# Antibody Fv substitutions against a Terriglobia DRBM domain-containing protein

Target, a DRBM domain-containing protein from Terriglobia (possibly one domain of it): MFRALSGFKAQCDDLSLMVVSEFDEWRVIVHGPGVLLQGSRQYGQAKAKDHALLMAKTYLEEVKGKGPQELPEPDWQPTGPEDWLVWKS

Starting Fv, with each chain numbered sequentially: VH: EVQLLESGPELVRLGASVKVSCKASGYTIERYFTYWVKQSHGKSLEWIGYIHPRLGVTSYNQKFKGKATLTVDKSSSTAFMHLNSLTSEDSAVYYCARIGRGGYYYTGIAYWGQGTSVTVSS VL: DIVMTQAAPSVPVTPGESVSISCRSSKSLVDSSGDNYLYWFLQRPGQSPQLLIYRASNRYSGVPDRFSGSGSGTAFTLRISKVEAEDVGVYYCMQSLDLPLTFGGGTKLDVK

Backbone model:
């Protein structure tokens, strides 16, 4: 019996974005070198992806001090079993 | 104009808790990270963590996990830092702060509260 | 954690002289864009920290041009030309490349 995350992941700059469906909610994680951000639950796949991008944009602009970020829609890929450790961290 | 006004000095007993407030004016508090910084007497500055209400993000320096809890009350435009189980090592000045802007870029941590002195006594 | 080292705990200076304050990091502070995530603050006696320099070499708004930052990678310098009496205080470097954010131990400018 396999447990698979029902979600999507993408890379944006040096940040990894992950959105995972749990019942009717979506959890949102952005992580990278020296950073792990867990954002507010979302209610919809598209909203979760948008929130992940907002988190990445805000972090890069505010914390890293970069100029305004225009983050193109990344290439979302399904999550696999290997993503479980990131999700649980 | 952006301003951060912190609560006044606290004298507290070993093992007690304290809650420091940081009232923001001149901006929408939930749209920015609020940073918290500790400065022990005669020592350098230590980053405690930050909180961003709109994103639902709260992050802590590992050193302060379990010690500090950061919250924001949007209706009063006030950020809070709660310190539990106080020891003499918690005696310090605590600052809240926000990032500044230099035109196109956010700069560094430019807006600081005046600091809240916490003294832990036996 | 990135360790920030300011080797000199204090530097004496006479008003009108120039001074340099050094800061070293345990890891290069350059990101993929070429920016150095190094910041300088002044804390005058009894006051909150004041941002002077962001991203190694940029003066924050209202900071006099006698303050300048230089350096890259792991070694950084804050230069103060023609020191004035109000420049007294402790100068801190800080890095924002990695969390946790970390500060140097500070360098007191002892204006004589």
């Amino acid at each position: 019996m396999f447990r698979a995350l029902s979600g999507f992941k993408a890379q944006c700059d040096d940040l990894s974005l992950m959105v995972v469906s749990e019942f009717d909610e979506w959890r949102v994680i952005v992580h990278g070198p020296g950073v792990l951000l867990q954002g507010s639950r979302q209610y919809g796949q598209a909203k979760a992806k948008d929130h992940a991008l907002l988190m990445a944009k805000t972090y890069l602009e505010e914390v890293k001090g970069k100029g305004p970020q225009e983050l193109p829609e990344p290439d979302w890929q399904p999550t696999g079993p290997e993503d479980w450790l990131v999700w649980k961290s | 104009e952006v301003q951060l006004l912190e609560s006044g000095p606290e004298l507290v007993r070993l093992g007690a808790s304290v809650k420091v407030s940081c009232k923001a004016s001149g901006y929408t508090i939930e749209r920015y990270f609020t940073y918290w910084v500790k400065q022990s007497h005669g020592k350098s500055l230590e980053w405690i963590g930050y909180i961003h209400p709109r994103l639902g993000v709260t992050s802590y320096n590992q050193k302060f996990k379990g010690k500090a809890t950061l919250t924001v009350d949007k209706s009063s435009s006030t950020a809070f830092m709660h310190l539990n189980s106080l020891t003499s090592e918690d005696s310090a000045v605590y600052y809240c702060a926000r990032i500044g802007r230099g035109g196109y870029y956010y700069t560094g941590i430019a807006y600081w509260g005046q600091g809240t002195s916490v003294t832990v006594s036996s | 954690d990135i360790v920030m080292t300011q080797a000199a705990p204090s530097v004496p200076v006479t008003p009108g002289e120039s001074v340099s304050i050094s800061c070293r990091s345990s890891k290069s502070l350059v990101d993929s864009s070429g920016d150095n995530y190094l910041y300088w603050f002044l804390q005058r006696p009894g006051q909150s920290p004041q941002l002077l320099i962001y991203r190694a070499s940029n003066r924050y708004s209202g900071v006099p041009d006698r303050f300048s930052g230089s350096g890259s990678g792991t070694a950084f310098t804050l230069r103060i030309s023609k020191v004035e009496a109000e420049d007294v205080g402790v100068y801190y470097c800080m890095q924002s490349l990695d969390l946790p954010l970390t500060f140097g131990g500070g360098t007191k400018l002892d204006v004589k």

All structures and binding effects here are computed, so experiments might show something different.

## Trial 1: heavy V57L, light Y39E

Heavy Val57 in CDR-H2 rests against target Leu37, while light Tyr39 in CDR-L1 only grazes target Lys64. With both substitutions, predicted affinity decreases sharply, and the starting design remains the current lead.

The variant cannot be placed reliably on the target, so its contacts are unknown. A longer leucine may crowd the target strand, or glutamate may be a poor replacement for a ring near the heavy-light junction.

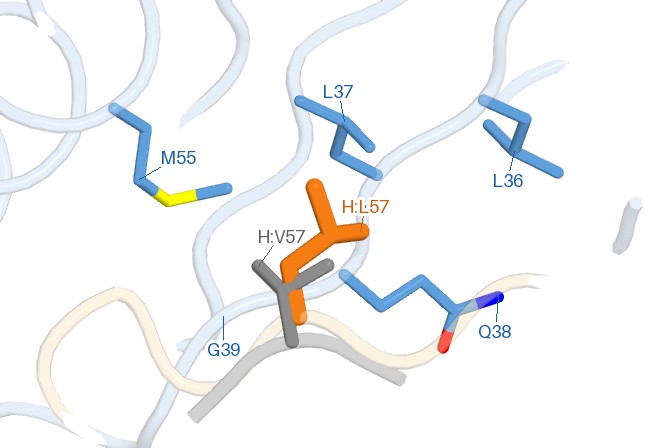
Heavy V57L, overlaid on the earlier pose near target Leu37 and Met55, with the old side chain gray, the new one orange and target residues blue. Here and below, any dashes link polar atoms that lie close in one sampled model; a bond that most other predictions lack is treated as absent in the text.

## Trial 2: heavy Y32L, F33Y and R54Q, light S96N

In CDR-H1, heavy Tyr32 and Phe33 both lie against target Glu62, with Phe33 also touching Val63 and making a backbone hydrogen bond to Glu62. Heavy Arg54 in CDR-H2 skims target His51, and the backbone of light Ser96 in CDR-L3 bonds to target Lys64. This combination is expected to enhance affinity and becomes the current lead.

Heavy Leu32 and Tyr33 preserve the packing, though the backbone bond to Glu62 is not seen, and heavy Gln54 has no consistent partner. Light Asn96 adds a hydrogen bond to the target's Val63 backbone. Elsewhere, heavy His52 bonds to target Glu62, while heavy Leu55 loses its backbone pairing with target Ser40. No single substitution can take the credit.

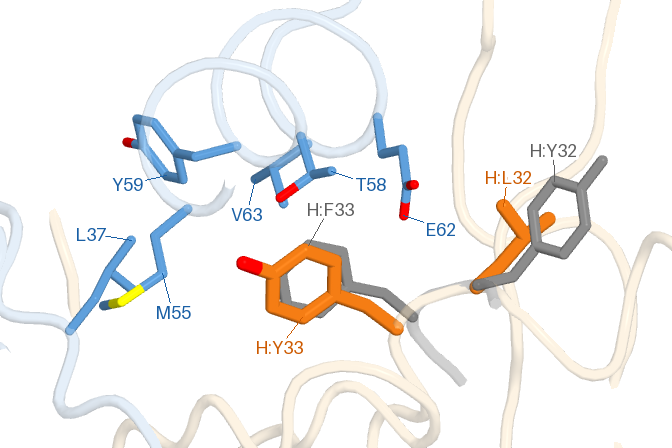
Heavy F33Y and Y32L near target Thr58, Glu62 and Val63.

## Trial 3: heavy L32V

Heavy Leu32 sits against Glu62 on the target helix. Shortening it to valine is predicted to be damaging, so leucine stays.

Val32 hardly reaches the glutamate. Since tyrosine and leucine both make this contact, the position probably needs more length than valine offers.

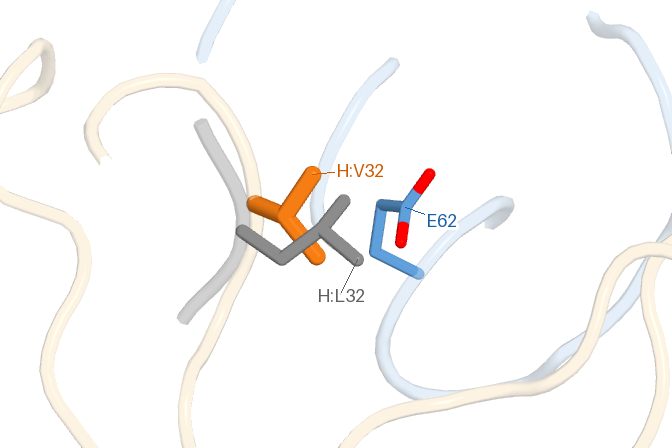
Heavy L32V beside target Glu62.

## Trial 4: heavy R31L

Heavy Arg31 in CDR-H1 has only a glancing contact with target Glu62. Leucine is predicted to be tolerated, with no clear gain, and is not carried forward.

Leu31 is just as peripheral, although heavy Tyr33 picks up contact with target Thr58. The arginine apparently forms no important charge pair with Glu62, which would explain why losing it costs so little.

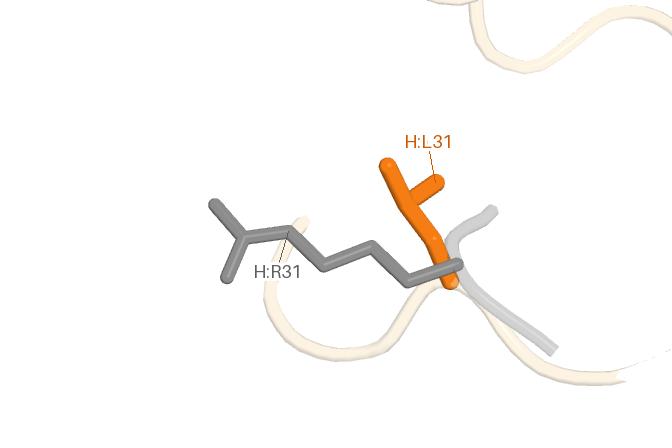
Heavy R31L, with no target residue near enough to draw.

## Trial 5: light D35Y

Light Asp35 in CDR-L1 forms a salt bridge with Lys66, in the loop after the target helix. With tyrosine here, the modelled interface deteriorates, and the current lead is kept.

The ring lies against the lysine but cannot complement its charge, which is the likely cost. Heavy Leu55 regains its backbone pairing with target Ser40, but hydrogen bonds from heavy His52, Thr58 and Ser59 to target Glu62, Gln38 and Leu36, respectively, disappear.

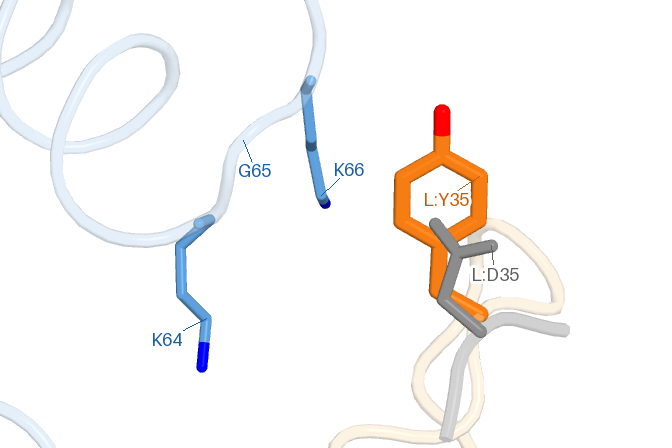
Light D35Y near target Lys64, Gly65 and Lys66.

## Trial 6: heavy V57L, Y105T and Y106K, light L99T

Heavy Val57 touches target Leu37 and Met55. In CDR-H3, heavy Tyr105 covers target Gly67, and heavy Tyr106 covers Glu61 and Glu62. Light Leu99 in CDR-L3 pairs backbones with target Gly34 and touches Val35. The variant is predicted to bind far worse and is dropped.

No dependable binding arrangement emerges. Removing the CDR-H3 rings plausibly costs packing that a lysine near the glutamates cannot repay. V57L also appears in trial 1, which makes it suspect, but it is never tested alone.

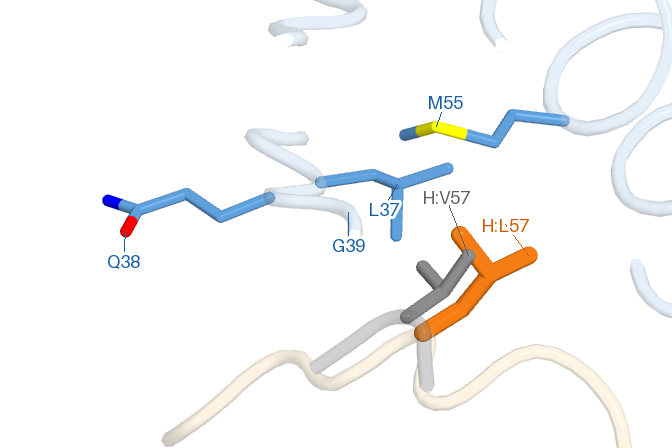
Heavy V57L near target Leu37, Gln38, Gly39 and Met55.

## Trial 7: light L99E

Light Leu99, with its backbone bond to target Gly34 and its contact with Val35, now changes by itself. Predicted affinity increases, making this the current lead.

Glu99 keeps both interactions, and heavy His52 loses its bond to target Glu62, so the contacts do not explain the gain. A backbone bond needs no particular side chain, and a charged one may simply suit this spot if it is partly exposed to water.

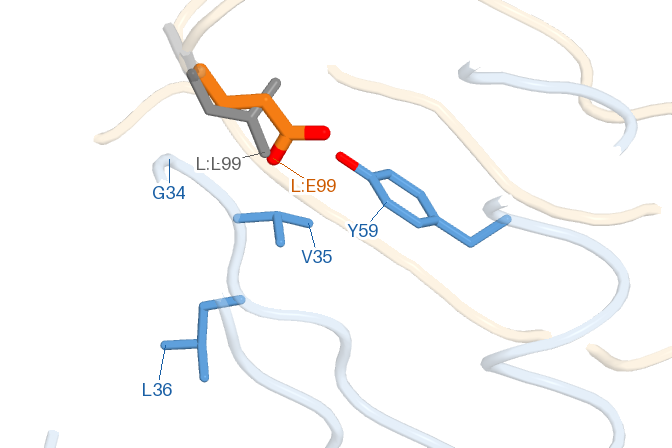
Light L99E near target Gly34, Val35, Leu36 and Tyr59.

## Trial 8: heavy L32H and Y33F

Heavy Leu32 contacts target Glu62. In the current lead's model, heavy Tyr33 lies across target Thr58, Glu62 and Val63, bonding to Thr58 and, through its backbone, to Glu62. The modelled interface improves, and both substitutions are carried forward.

His32 keeps the packing and adds a hydrogen bond to Glu62, which leucine's side chain cannot do. Phe33, the starting residue, gives up only the Thr58 bond. Light Ser32 also gains a bond to target Asp14. Histidine's pairing with the carboxylate is an appealing explanation, though it is not isolated from the change beside it.

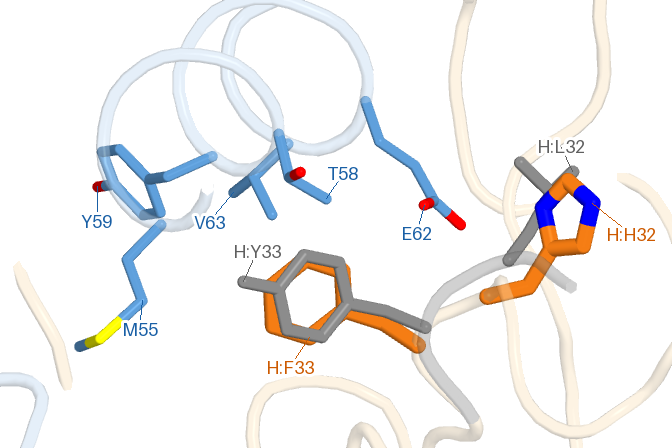
Heavy Y33F and L32H near target Thr58, Glu62 and Val63.

## Trial 9: light N96S

Light Asn96 bonds to the backbone of target Val63, while its own backbone bonds to target Lys64. Restoring serine leaves predicted affinity about the same, and the current lead retains asparagine.

Ser96 keeps only the Lys64 bond, and heavy Phe33 loses contact with target Thr58. The asparagine's extra bond seems to be worth little in this setting.

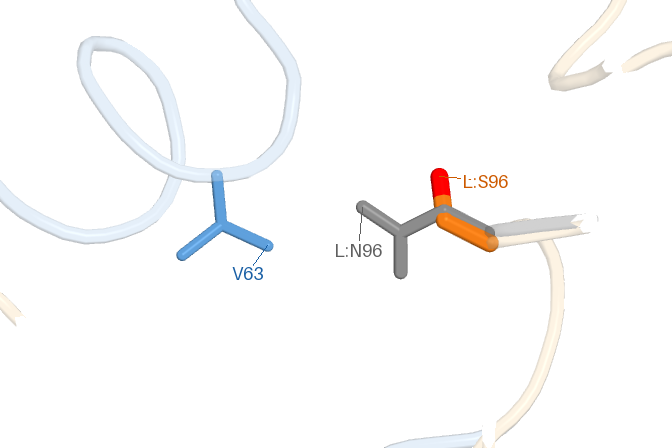
Light N96S beside target Val63.

## Trial 10: heavy L55V and I99G

Heavy Leu55 in CDR-H2 nestles against target Leu54, Met55 and Thr58, and its backbone bonds to target Ser40 and His51. Heavy Ile99 in CDR-H3 contacts target Glu62. Together these substitutions are expected to reduce affinity greatly, and neither is kept.

Val55 preserves most of leucine's interactions, whereas Gly99 has no lasting contact with the target. Glycine is therefore the likelier culprit, since it removes packing and may loosen CDR-H3, but a looser fit of valine could contribute.

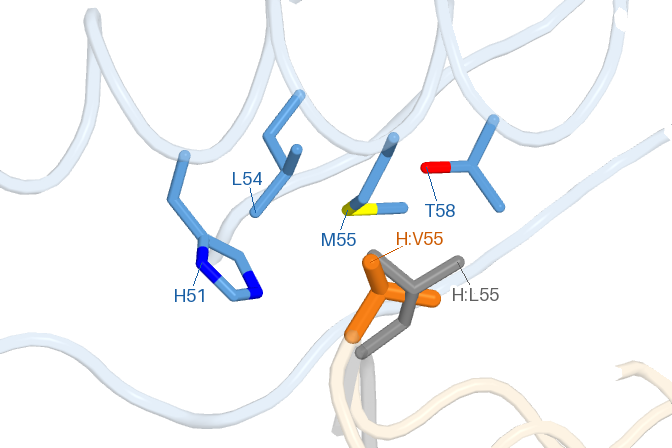
Heavy L55V near target His51, Leu54, Met55 and Thr58.

## Trial 11: heavy Y50D and L55W, light D35S and Y37N

In CDR-H2, heavy Tyr50 touches target Leu37, and heavy Leu55 occupies the patch around target Met55. In CDR-L1, light Asp35 pairs with target Lys66, while light Tyr37 lies along target Lys64 and bonds to its backbone and to Lys66. Predicted affinity decreases steeply, so the current lead stands.

The model finds no convincing way to dock this variant. Possible causes include a charge beside the target's leucine, an oversized tryptophan, and a weaker hold on the lysines, but they cannot be separated.

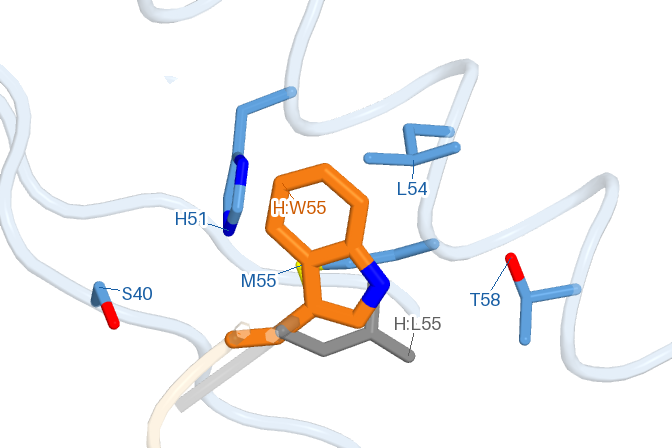
Heavy L55W, overlaid on the earlier pose near target Ser40, Leu54, Met55 and Thr58.

## Trial 12: light R55A

Light Arg55 in CDR-L2 leans on target Gly65. Alanine is predicted to be tolerated without a clear advantage, leaving the current lead unchanged.

Ala55 makes no persistent target contact, which suggests that the arginine's touch on Gly65 contributes little.

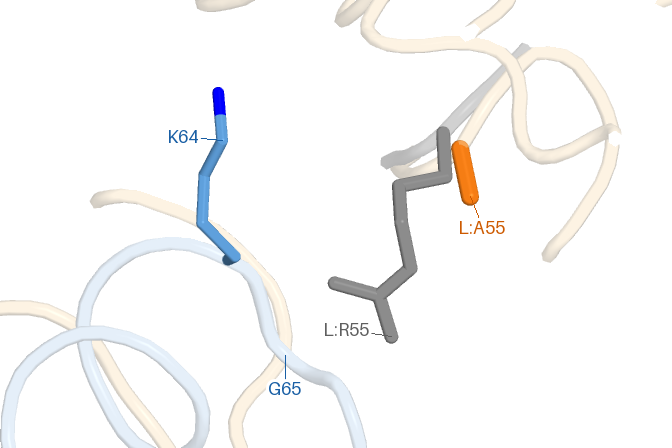
Light R55A near target Lys64 and Gly65.

## Trial 13: heavy L55E, G56S and Y105F, light Y37T

Heavy Leu55 sits on the target's Leu54 and Met55, and neighboring heavy Gly56 brushes target Gln38, Gly39 and Ser40. Heavy Tyr105 covers target Lys66 and Gly67, and light Tyr37 engages target Lys64 and Lys66. This set is predicted to be severely damaging and is discarded.

Its position on the target is too uncertain to assign contacts. Glutamate would bring charge into a hydrophobic patch, serine might strain a turn suited to glycine, and threonine lacks tyrosine's reach. The milder Y105F cannot be judged separately.

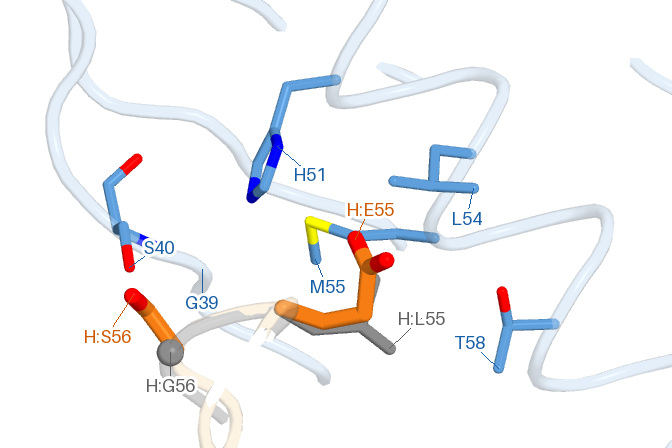
Heavy L55E and G56S, overlaid on the earlier pose near target Gly39, Ser40, Leu54 and Met55.

## Trial 14: heavy F33I and Y35W

Heavy Phe33 spans target Thr58, Glu62 and Val63, while nearby heavy Tyr35 only just meets Val63. The modelled interface deteriorates markedly, and neither substitution is adopted.

Ile33 loses Val63, which Trp35 now contacts. Despite some new packing elsewhere, heavy Tyr106 loses target Glu62, and both heavy Tyr105 and light Asp35 lose target Lys66. Exchanging a ring for a branched side chain while enlarging its neighbor may shift how the loops sit on the target.

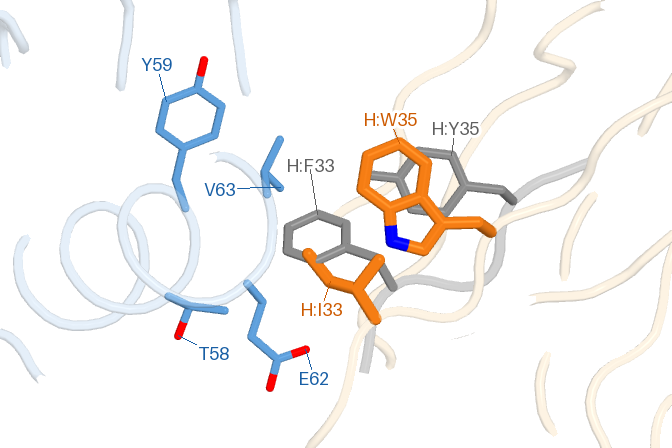
Heavy F33I and Y35W near target Thr58, Tyr59, Glu62 and Val63.

## Trial 15: heavy L55F, light R55H

Heavy Leu55 contacts target Leu54, Met55 and Thr58, with backbone bonds to Ser40 and His51. Light Arg55 touches target Gly65. The pair is predicted to bind worse, so the current lead holds.

Heavy Phe55 keeps the packing but loses the His51 bond, and heavy Phe33 and His52 lose target Thr58. Light His55 gains a bond to the target's Lys64 backbone as light Tyr37 loses its own. Because light position 55 tolerates alanine, the bulky phenylalanine is the stronger suspect, though histidine is not cleared.

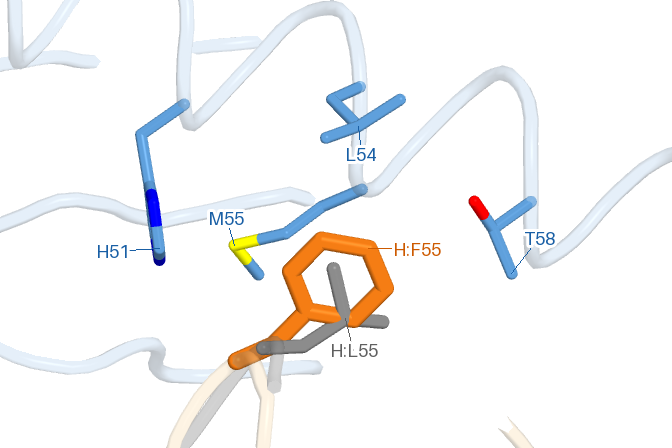
Heavy L55F near target His51, Leu54, Met55 and Thr58.

## The final design and what the target favors

The best design comes from trial 8. It differs from the start by heavy Y32H and R54Q and light S96N and L99E, and is predicted to bind far better, with a confidently modelled interface.

Final Fv: VH: EVQLLESGPELVRLGASVKVSCKASGYTIERHFTYWVKQSHGKSLEWIGYIHPQLGVTSYNQKFKGKATLTVDKSSSTAFMHLNSLTSEDSAVYYCARIGRGGYYYTGIAYWGQGTSVTVSS VL: DIVMTQAAPSVPVTPGESVSISCRSSKSLVDSSGDNYLYWFLQRPGQSPQLLIYRASNRYSGVPDRFSGSGSGTAFTLRISKVEAEDVGVYYCMQNLDEPLTFGGGTKLDVK

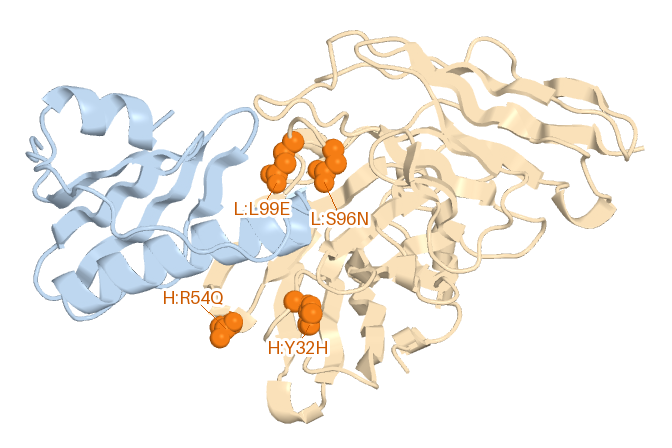
The final complex, with the target pale blue, the binder pale orange and side chains that differ from the start as orange spheres.

Around target Glu62 and Val63, the predictions favor a heavy residue 32 long enough to reach the glutamate, with hydrogen-bonding histidine in the best design. They also favor an aromatic ring at heavy 33, with heavy Ile99 and Tyr106 retained. The target's hydrophobic Leu37, Leu54 and Met55 appear suited to heavy Tyr50, Val57 and a medium-sized Leu55, although these are only tested in combinations.

At target Lys64 and Lys66, the predictions favor acidic light Asp31 and Asp35 alongside the ring and hydroxyl of light Tyr37, with direct evidence only for Asp35. Near target Gly34, glutamate is favored over leucine at light 99. Heavy 31 and light 55 and 96 accept the alternatives tried alone.

The predictions argue most directly against shortening heavy 32 to valine or trading the light Asp35 salt bridge for a ring. More tentatively, they disfavor resizing or charging heavy 55, lengthening heavy 57, enlarging heavy 35, and stripping the large side chains from CDR-H3.